Interviewer: The target is a HypC/HybG/HupF family hydrogenase formation chaperone from Actinomycetota, and the binder is a nanobody.

Target sequence: MCLGLPAEIIGPHEGHPDLMVADIAGVRRAINTSLLDFPPESGDWVLVHMGFALSLMTPAEAEDARAMLNIMAAE

Starting design: QVQLVESGGGLVQAGGSLRLSCAASGIIFSTYSMAWYRQDPGKQRALVARILADGFTAYDDSVKGRFTISRDNAKNTVHLQMNSLKPEDTAVYYCNAFSGDELSEYWGQGTQVTVSS

Here is the predicted structure of the unmutated complex.
Amino acid sequence: MCLGLPAEIIGPHEGHPDLMVADIAGVRRAINTSLLDFPPESGDWVLVHMGFALSLMTPAEAEDARAMLNIMAAE
Amino acid sequence: QVQLVESGGGLVQAGGSLRLSCAASGIIFSTYSMAWYRQDPGKQRALVARILADGFTAYDDSVKGRFTISRDNAKNTVHLQMNSLKPEDTAVYYCNAFSGDELSEYWGQGTQVTVSS
């Protein structure tokens, strides 16, 4: 089972080259992107585990994640 | 105060093995991700391997299958088992501790690994 949360990359985090600001379920947090092959771009979706981005999400995966988060937020 | 102390570096023949160790103090070790980085002269430090607080591991492609990162939370140590060493593995290796919760990062002093052909 994958224990990661989907997050949308907002932009770089000031002061550290590996950190980026991401939106995780409506909360902006710093995440470490050093495990990815390439830095993600703003608007990319990543799977986050323990404060680290583990993988880029495909557009289909990101759309499913947004839909799931919207359902959880409506509850 | 936080200290990360590396050990286990040295000179080894190509094809040989080394085991690096890093002892941490001054942090709640079980909540930190731990990593090994390497630095070549004139270059920035590059990630070699990382182990997250829950034991998830990630490796640079050049070391997969040869290096193994592990942690012992009871002893506050992280290790890098380096097998099948090549001359291009020669570098200074640094222990790294990172916490996203505290946005804190710490480095060790570095330990030299030299692989002769």
């Amino acid at each position: 089972m994958c224990l990661g949360l989907p997050a949308e990359i907002i932009g770089p985090h000031e002061g550290h080259p590996d950190l980026m600001v991401a939106d995780i379920a409506g909360v902006r947090r710093a995440i470490n992107t050093s495990l990815l092959d390439f830095p993600p771009e703003s608007g990319d979706w990543v799977l986050v585990h323990m404060g680290f981005a583990l993988s880029l999400m495909t557009p289909a995966e990101a759309e499913d994640a947004r839909a799931m988060l919207n359902i959880m937020a409506a509850e | 105060q936080v200290q990360l102390v590396e050990s286990g570096g040295g000179l080894v023949q190509a094809g040989g093995s080394l085991r690096l160790s890093c002892a941490a103090s001054g942090i709640i070790f079980s909540t930190y991700s731990m990593a090994w980085y390497r630095q070549d002269p004139g270059k920035q430090r590059a990630l070699v391997a990382r182990i997250l607080a829950d034991g998830f591991t990630a490796y640079d492609d050049s070391v997969k299958g040869r290096f193994t990162i592990s942690r012992d939370n009871a002893k506050n140590t992280v290790h890098l088992q380096m097998n099948s060493l090549k001359p291009e593995d020669t570098a200074v290796y640094y222990c790294n501790a990172f916490s996203g919760d505290e946005l804190s990062e710490y480095w060790g002093q570095g330990t030299q690994v030299t692989v002769s052909s």

How does the nanobody sit?

Designer: All structures and binding effects here come from computer prediction, not from experiments. Numbering runs sequentially along each chain, without an antibody scheme.

The target's Phe52, on a strand, is surrounded by the binder's Ser33 from CDR1, Arg50 and Leu52 from CDR2, and Phe98 from CDR3. CDR2 also covers the target's Leu35, His49, Met50 and Leu54, while CDR3 reaches its His16, Leu19 and Asn32.

Interviewer: The first trial is Phe56Leu in CDR2, where the ring rests against the target's Leu54. What happens?

Designer: Predicted binding is essentially unchanged, so the starting design remains the running best. Leucine loses that contact and only grazes the target's His49, which suggests the ring contributes little at this stage.

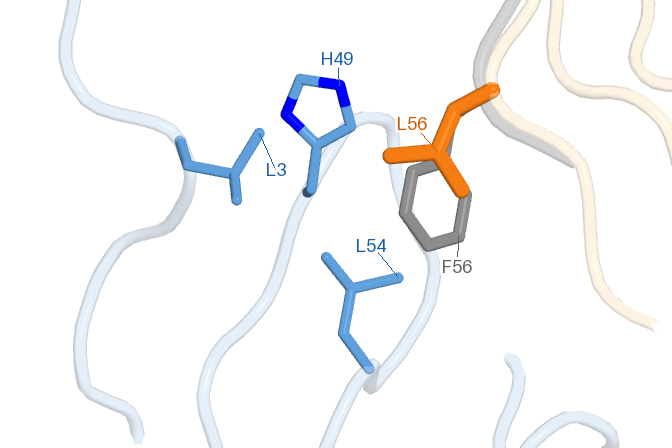
Phe56Leu near the target's Leu3, His49 and Leu54, with the old side chain gray, the new one orange and target residues blue. In every panel, a dashed line is a polar contact in that particular model; some don't hold up in repeat predictions, and the text doesn't count them.

Interviewer: Next is Ser33Thr/Arg50Met. Both original residues touch the target's Phe52, and the arginine also meets its Leu35.

Designer: The pair scores far below the running best, with no reliable placement on the target. Threonine's extra methyl may crowd the target's ring, or methionine may be a poor substitute for arginine's long chain and flat, charged tip. The two effects can't be separated.

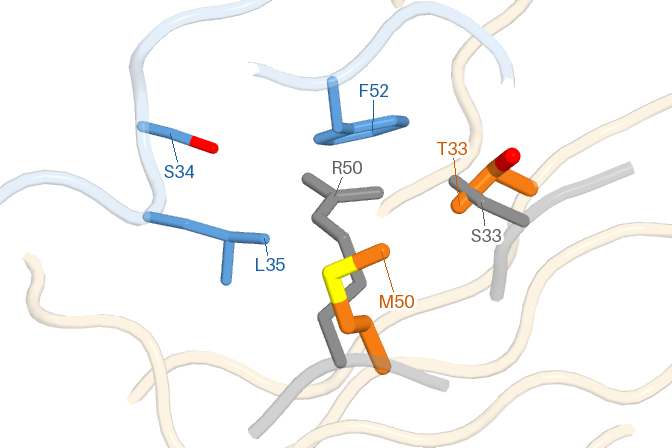
Ser33Thr/Arg50Met with the target's Ser34, Leu35 and Phe52.

Interviewer: What about Thr31Asp/Glu105Tyr? Thr31 in CDR1 has no lasting target contact, while Glu105 in CDR3 leans on the target's His16 and hydrogen-bonds to it.

Designer: Predicted binding is improved, and this becomes the running best. Asp31 makes no consistent contact either. Tyr105 still lies against His16 but now hydrogen-bonds to the target's Asp18 and Asn32. A ring with a hydroxyl plausibly suits that spot better than a negative charge near Asp18, though neither mutation is tried alone.

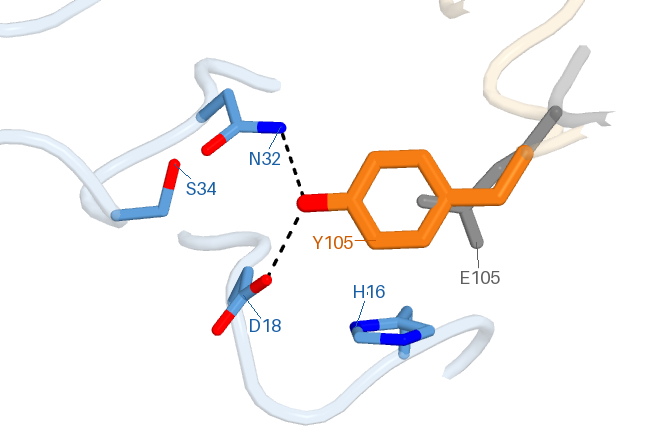
Glu105Tyr with the target's His16, Asp18, Asn32 and Ser34.

Interviewer: In that design, Leu103 of CDR3 sits against the target's Leu19 and Ala30. How does Leu103Glu fare?

Designer: Predicted binding is sharply reduced, and the model finds no convincing complex. Those two strand residues are nonpolar, so a carboxylate there would probably give up water without gaining a partner.

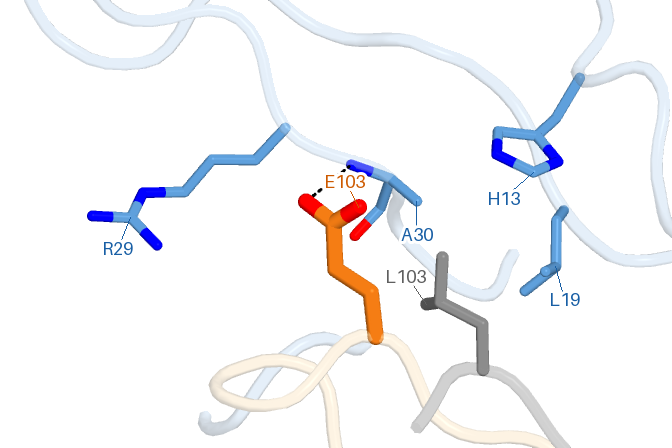
Leu103Glu with the target's His13, Leu19, Arg29 and Ala30.

Interviewer: Then comes Ala53Pro/Asp54Glu in CDR2. Ala53 just brushes the target's Met50. Asp54 touches both Met50 and the target's His49, with a hydrogen bond to the histidine.

Designer: It scores far below the running best, and its position on the target is uncertain. Proline restricts the backbone and could bend the loop, while glutamate's extra carbon could misplace the hydrogen bond. Either or both may be responsible.

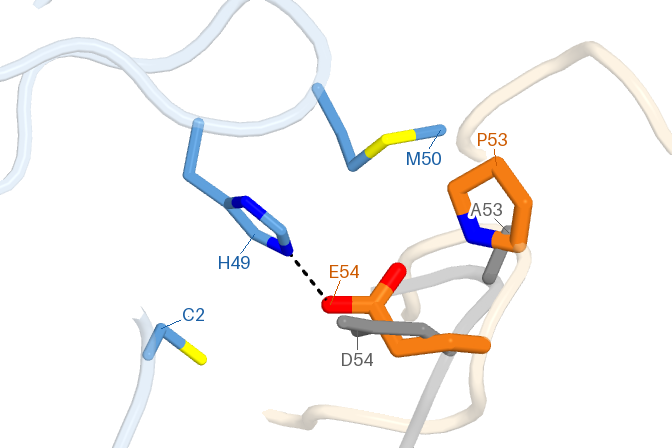
Ala53Pro/Asp54Glu with the target's Cys2, His49 and Met50.

Interviewer: And Tyr105His? That tyrosine contacts the target's His16 and bonds to its Asp18 and Asn32.

Designer: Predicted binding is greatly reduced, leaving no trustworthy pose. Histidine is aromatic and can form hydrogen bonds, but it is shorter, so it likely cannot reach the partners of tyrosine's hydroxyl.

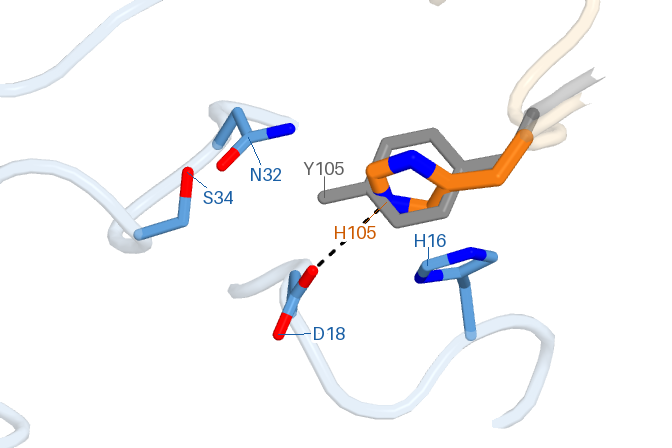
Tyr105His with the target's His16, Asp18, Asn32 and Ser34.

Interviewer: The binder's Leu52 nestles against the target's Met50 and Phe52. What does Leu52Glu do?

Designer: That variant scores far below the running best and has no dependable docking position. My inference is that a charge is costly between two greasy side chains that leucine fits well.

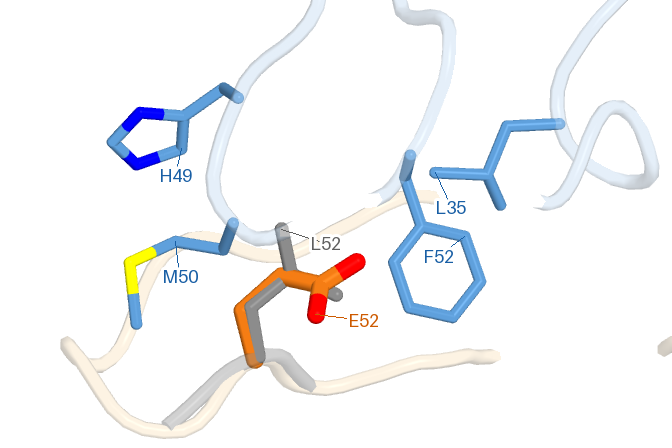
Leu52Glu, laid onto the earlier design's pose, with the target's Leu35, His49, Met50 and Phe52.

Interviewer: Now take Asp54Tyr/Tyr105Ala. The aspartate bonds to the target's His49 and touches its Met50; the tyrosine engages its His16, Asp18 and Asn32.

Designer: Here too, predicted binding is much reduced, with no clear pose. Alanine has neither ring nor hydroxyl, and tyrosine at 54 puts bulk where a small acid sat. Both hydrogen-bonding sites change at once, so I can't divide the blame.

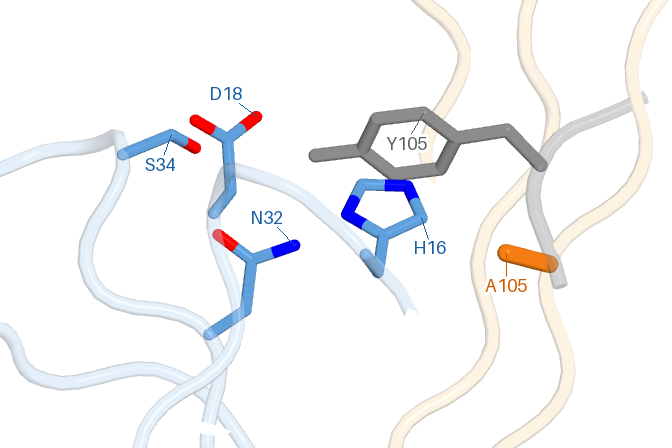
Tyr105Ala with the target's His16, Asp18, Asn32 and Ser34.

Interviewer: Phe98Tyr/Tyr105Phe adds one hydroxyl to CDR3 and removes another. Phe98 lies against the target's Leu19, Asn32 and Phe52, and Tyr105 has its bonds to Asp18 and Asn32 beside His16.

Designer: This scores below the running best. Tyr98 keeps the same neighbors, while Phe105 touches the target's His16 and Leu19 but loses both hydrogen bonds. That loss is a likely cause, although the added hydroxyl at 98 could also carry a cost.

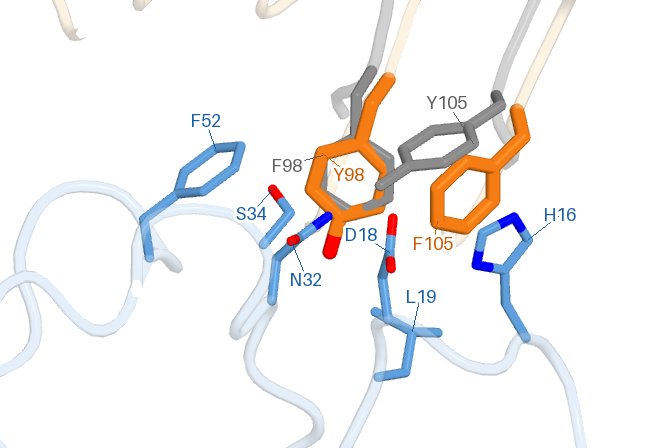
Phe98Tyr/Tyr105Phe with the target's His16, Asp18, Leu19, Asn32, Ser34 and Phe52.

Interviewer: What about Ala53Glu, at the position that only skims the target's Met50?

Designer: Predicted binding is improved, making this the new running best, on top of Thr31Asp/Glu105Tyr. Glu53 makes fuller contact with Met50. Its carbon chain can presumably lie along the methionine while the charged end stays in water.

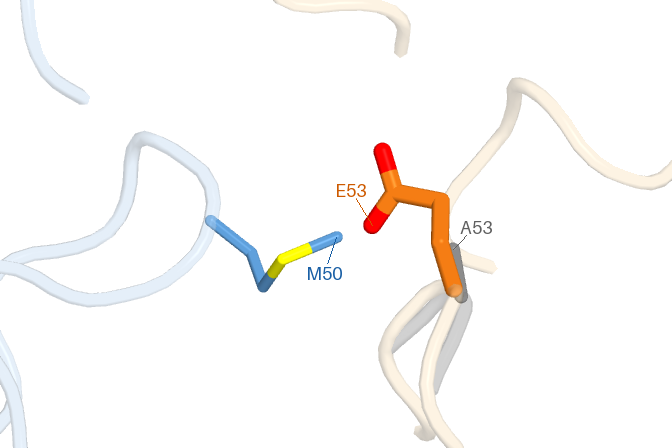
Ala53Glu beside the target's Met50.

Interviewer: Met34Phe changes a CDR1 residue that has no regular contact with the target. What is the result?

Designer: It scores above the running best and is carried forward. Phe34 has no regular contact either, so the interface doesn't explain the gain. This position usually points into a nanobody's core, where a ring might help support the loops, but that is conjecture.

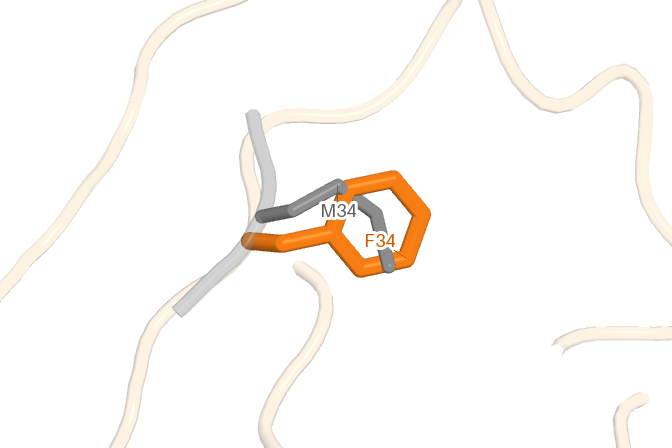
Met34Phe, with no target residue near enough to be drawn.

Interviewer: Next is Thr57Ala/Ala58Val in CDR2. Thr57 doesn't consistently reach the target, and Ala58 touches the target's Leu35.

Designer: Predicted binding is about the same, so the running best stands. Ala57 also stays clear, and Val58 keeps the Leu35 contact. There seems to be room for a slightly larger nonpolar group, with no evident reward.

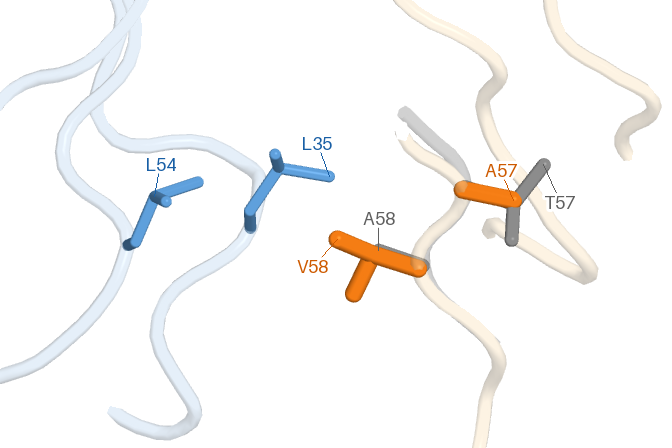
Thr57Ala/Ala58Val with the target's Leu35 and Leu54.

Interviewer: How about Asp54Glu/Phe56Met? Asp54 still bonds to the target's His49 and touches Met50, and by now Phe56 meets the target's Cys2, His49 and Leu54.

Designer: The combination scores far below the running best and cannot be placed with confidence. Glu54 appears in an earlier steep drop too, and leucine was tolerated at 56, which casts suspicion on the longer acid. But Asp54Glu is never isolated, and Phe56 has more neighbors than it did then.

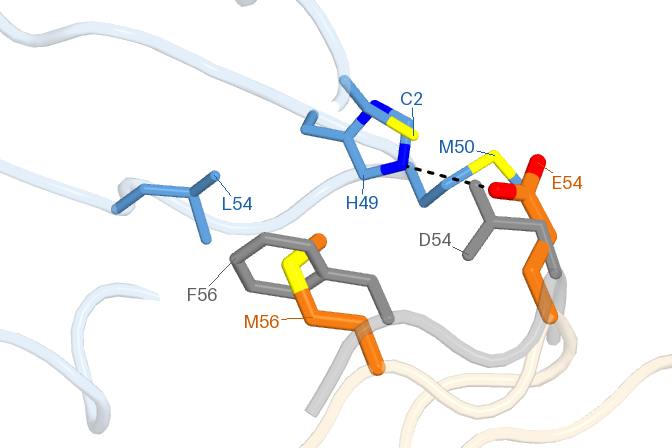
Asp54Glu/Phe56Met with the target's Cys2, His49, Met50 and Leu54.

Interviewer: Leu52Gly removes the side chain that lies on the target's Met50 and Phe52. What follows?

Designer: Predicted binding is heavily reduced, and no credible pose emerges. Glycine probably leaves a gap and loosens the loop. It adds no charge, so leucine's own packing appears to matter.

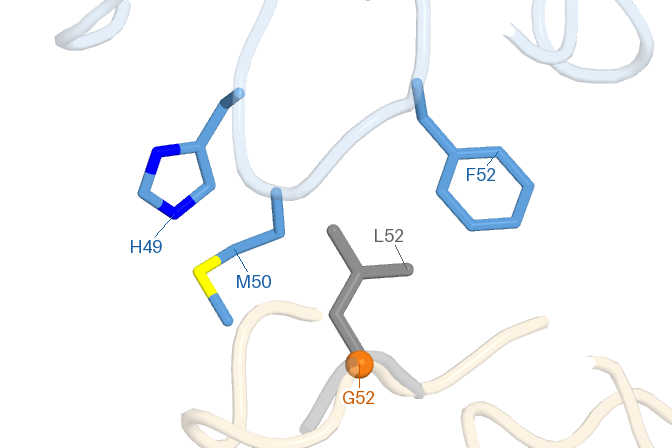
Leu52Gly, laid onto the earlier design's pose, with the target's His49, Met50 and Phe52.

Interviewer: And Ser99Asp, at a CDR3 position with no persistent target contact?

Designer: It scores about level with the running best and isn't kept. Aspartate finds no steady partner on the target either, so its charge apparently has little to act on.

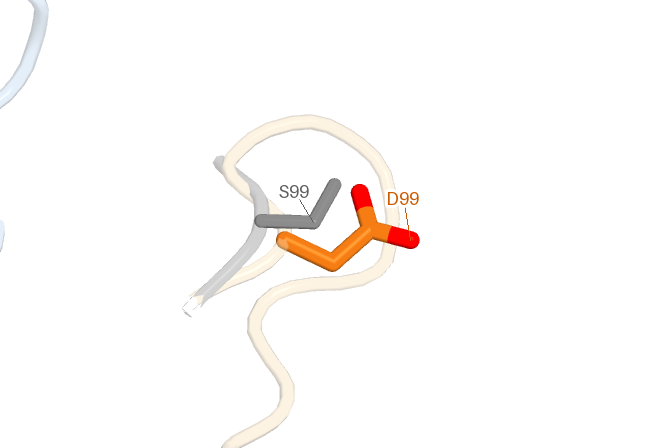
Ser99Asp, with no target residue within drawing range.

Interviewer: Leu52Tyr puts an aromatic ring where leucine meets the target's Met50 and Phe52. How does it do?

Designer: Predicted binding is far reduced, again without a well-defined complex. Tyrosine may be too bulky, or its hydroxyl may lack a partner. Together with glutamate and glycine, it suggests this site selects for both size and nonpolar character.

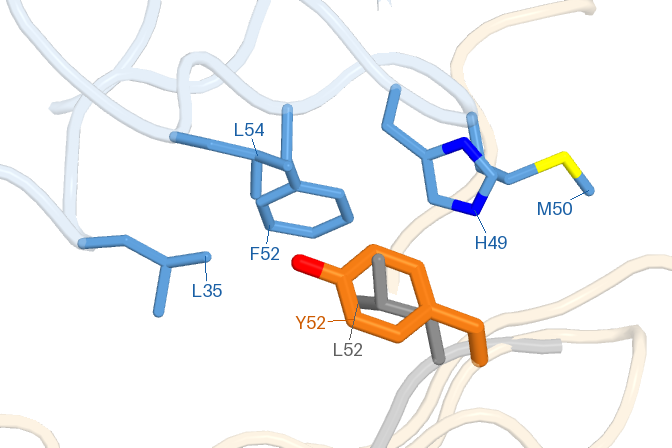
Leu52Tyr with the target's Leu35, His49, Met50, Phe52 and Leu54.

Interviewer: Which design is best overall?

Designer: The one carrying Thr31Asp/Met34Phe/Ala53Glu/Glu105Tyr. It scores far above the start in predicted binding, though confidence in its interface is only moderate.

Final design: QVQLVESGGGLVQAGGSLRLSCAASGIIFSDYSFAWYRQDPGKQRALVARILEDGFTAYDDSVKGRFTISRDNAKNTVHLQMNSLKPEDTAVYYCNAFSGDELSYYWGQGTQVTVSS

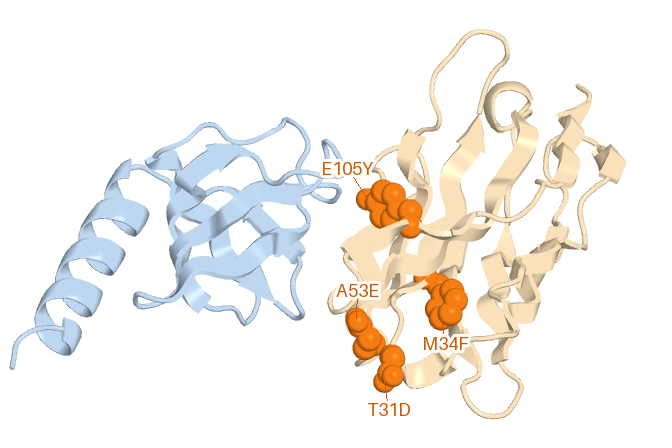
The whole final complex, with the target pale blue, the binder pale orange and side chains that differ from the start as orange spheres.

Interviewer: So what does this target want from a binder?

Designer: The predictions favor a close nonpolar fit around the target's Met50 and Phe52, with hydrogen bonds on either side. On the binder, that means leucine at 52, flanked by Ser33, Arg50 and Phe98, although those three are changed only in pairs. Position 103 prefers leucine to an acid beside the target's Ala30.

For hydrogen bonds, they favor tyrosine at 105, reaching the target's Asp18 and Asn32, and, less certainly, a short aspartate at 54 for its His49. Glutamate suits 53, alongside the target's Met50, and phenylalanine helps at 34 without steady contact. Positions 56, 57, 58 and 99 look more forgiving of the changes tried.

They argue against putting charge on the nonpolar patches at 52 and 103, making 52 much smaller or larger, or giving up the reach and hydroxyl of Tyr105.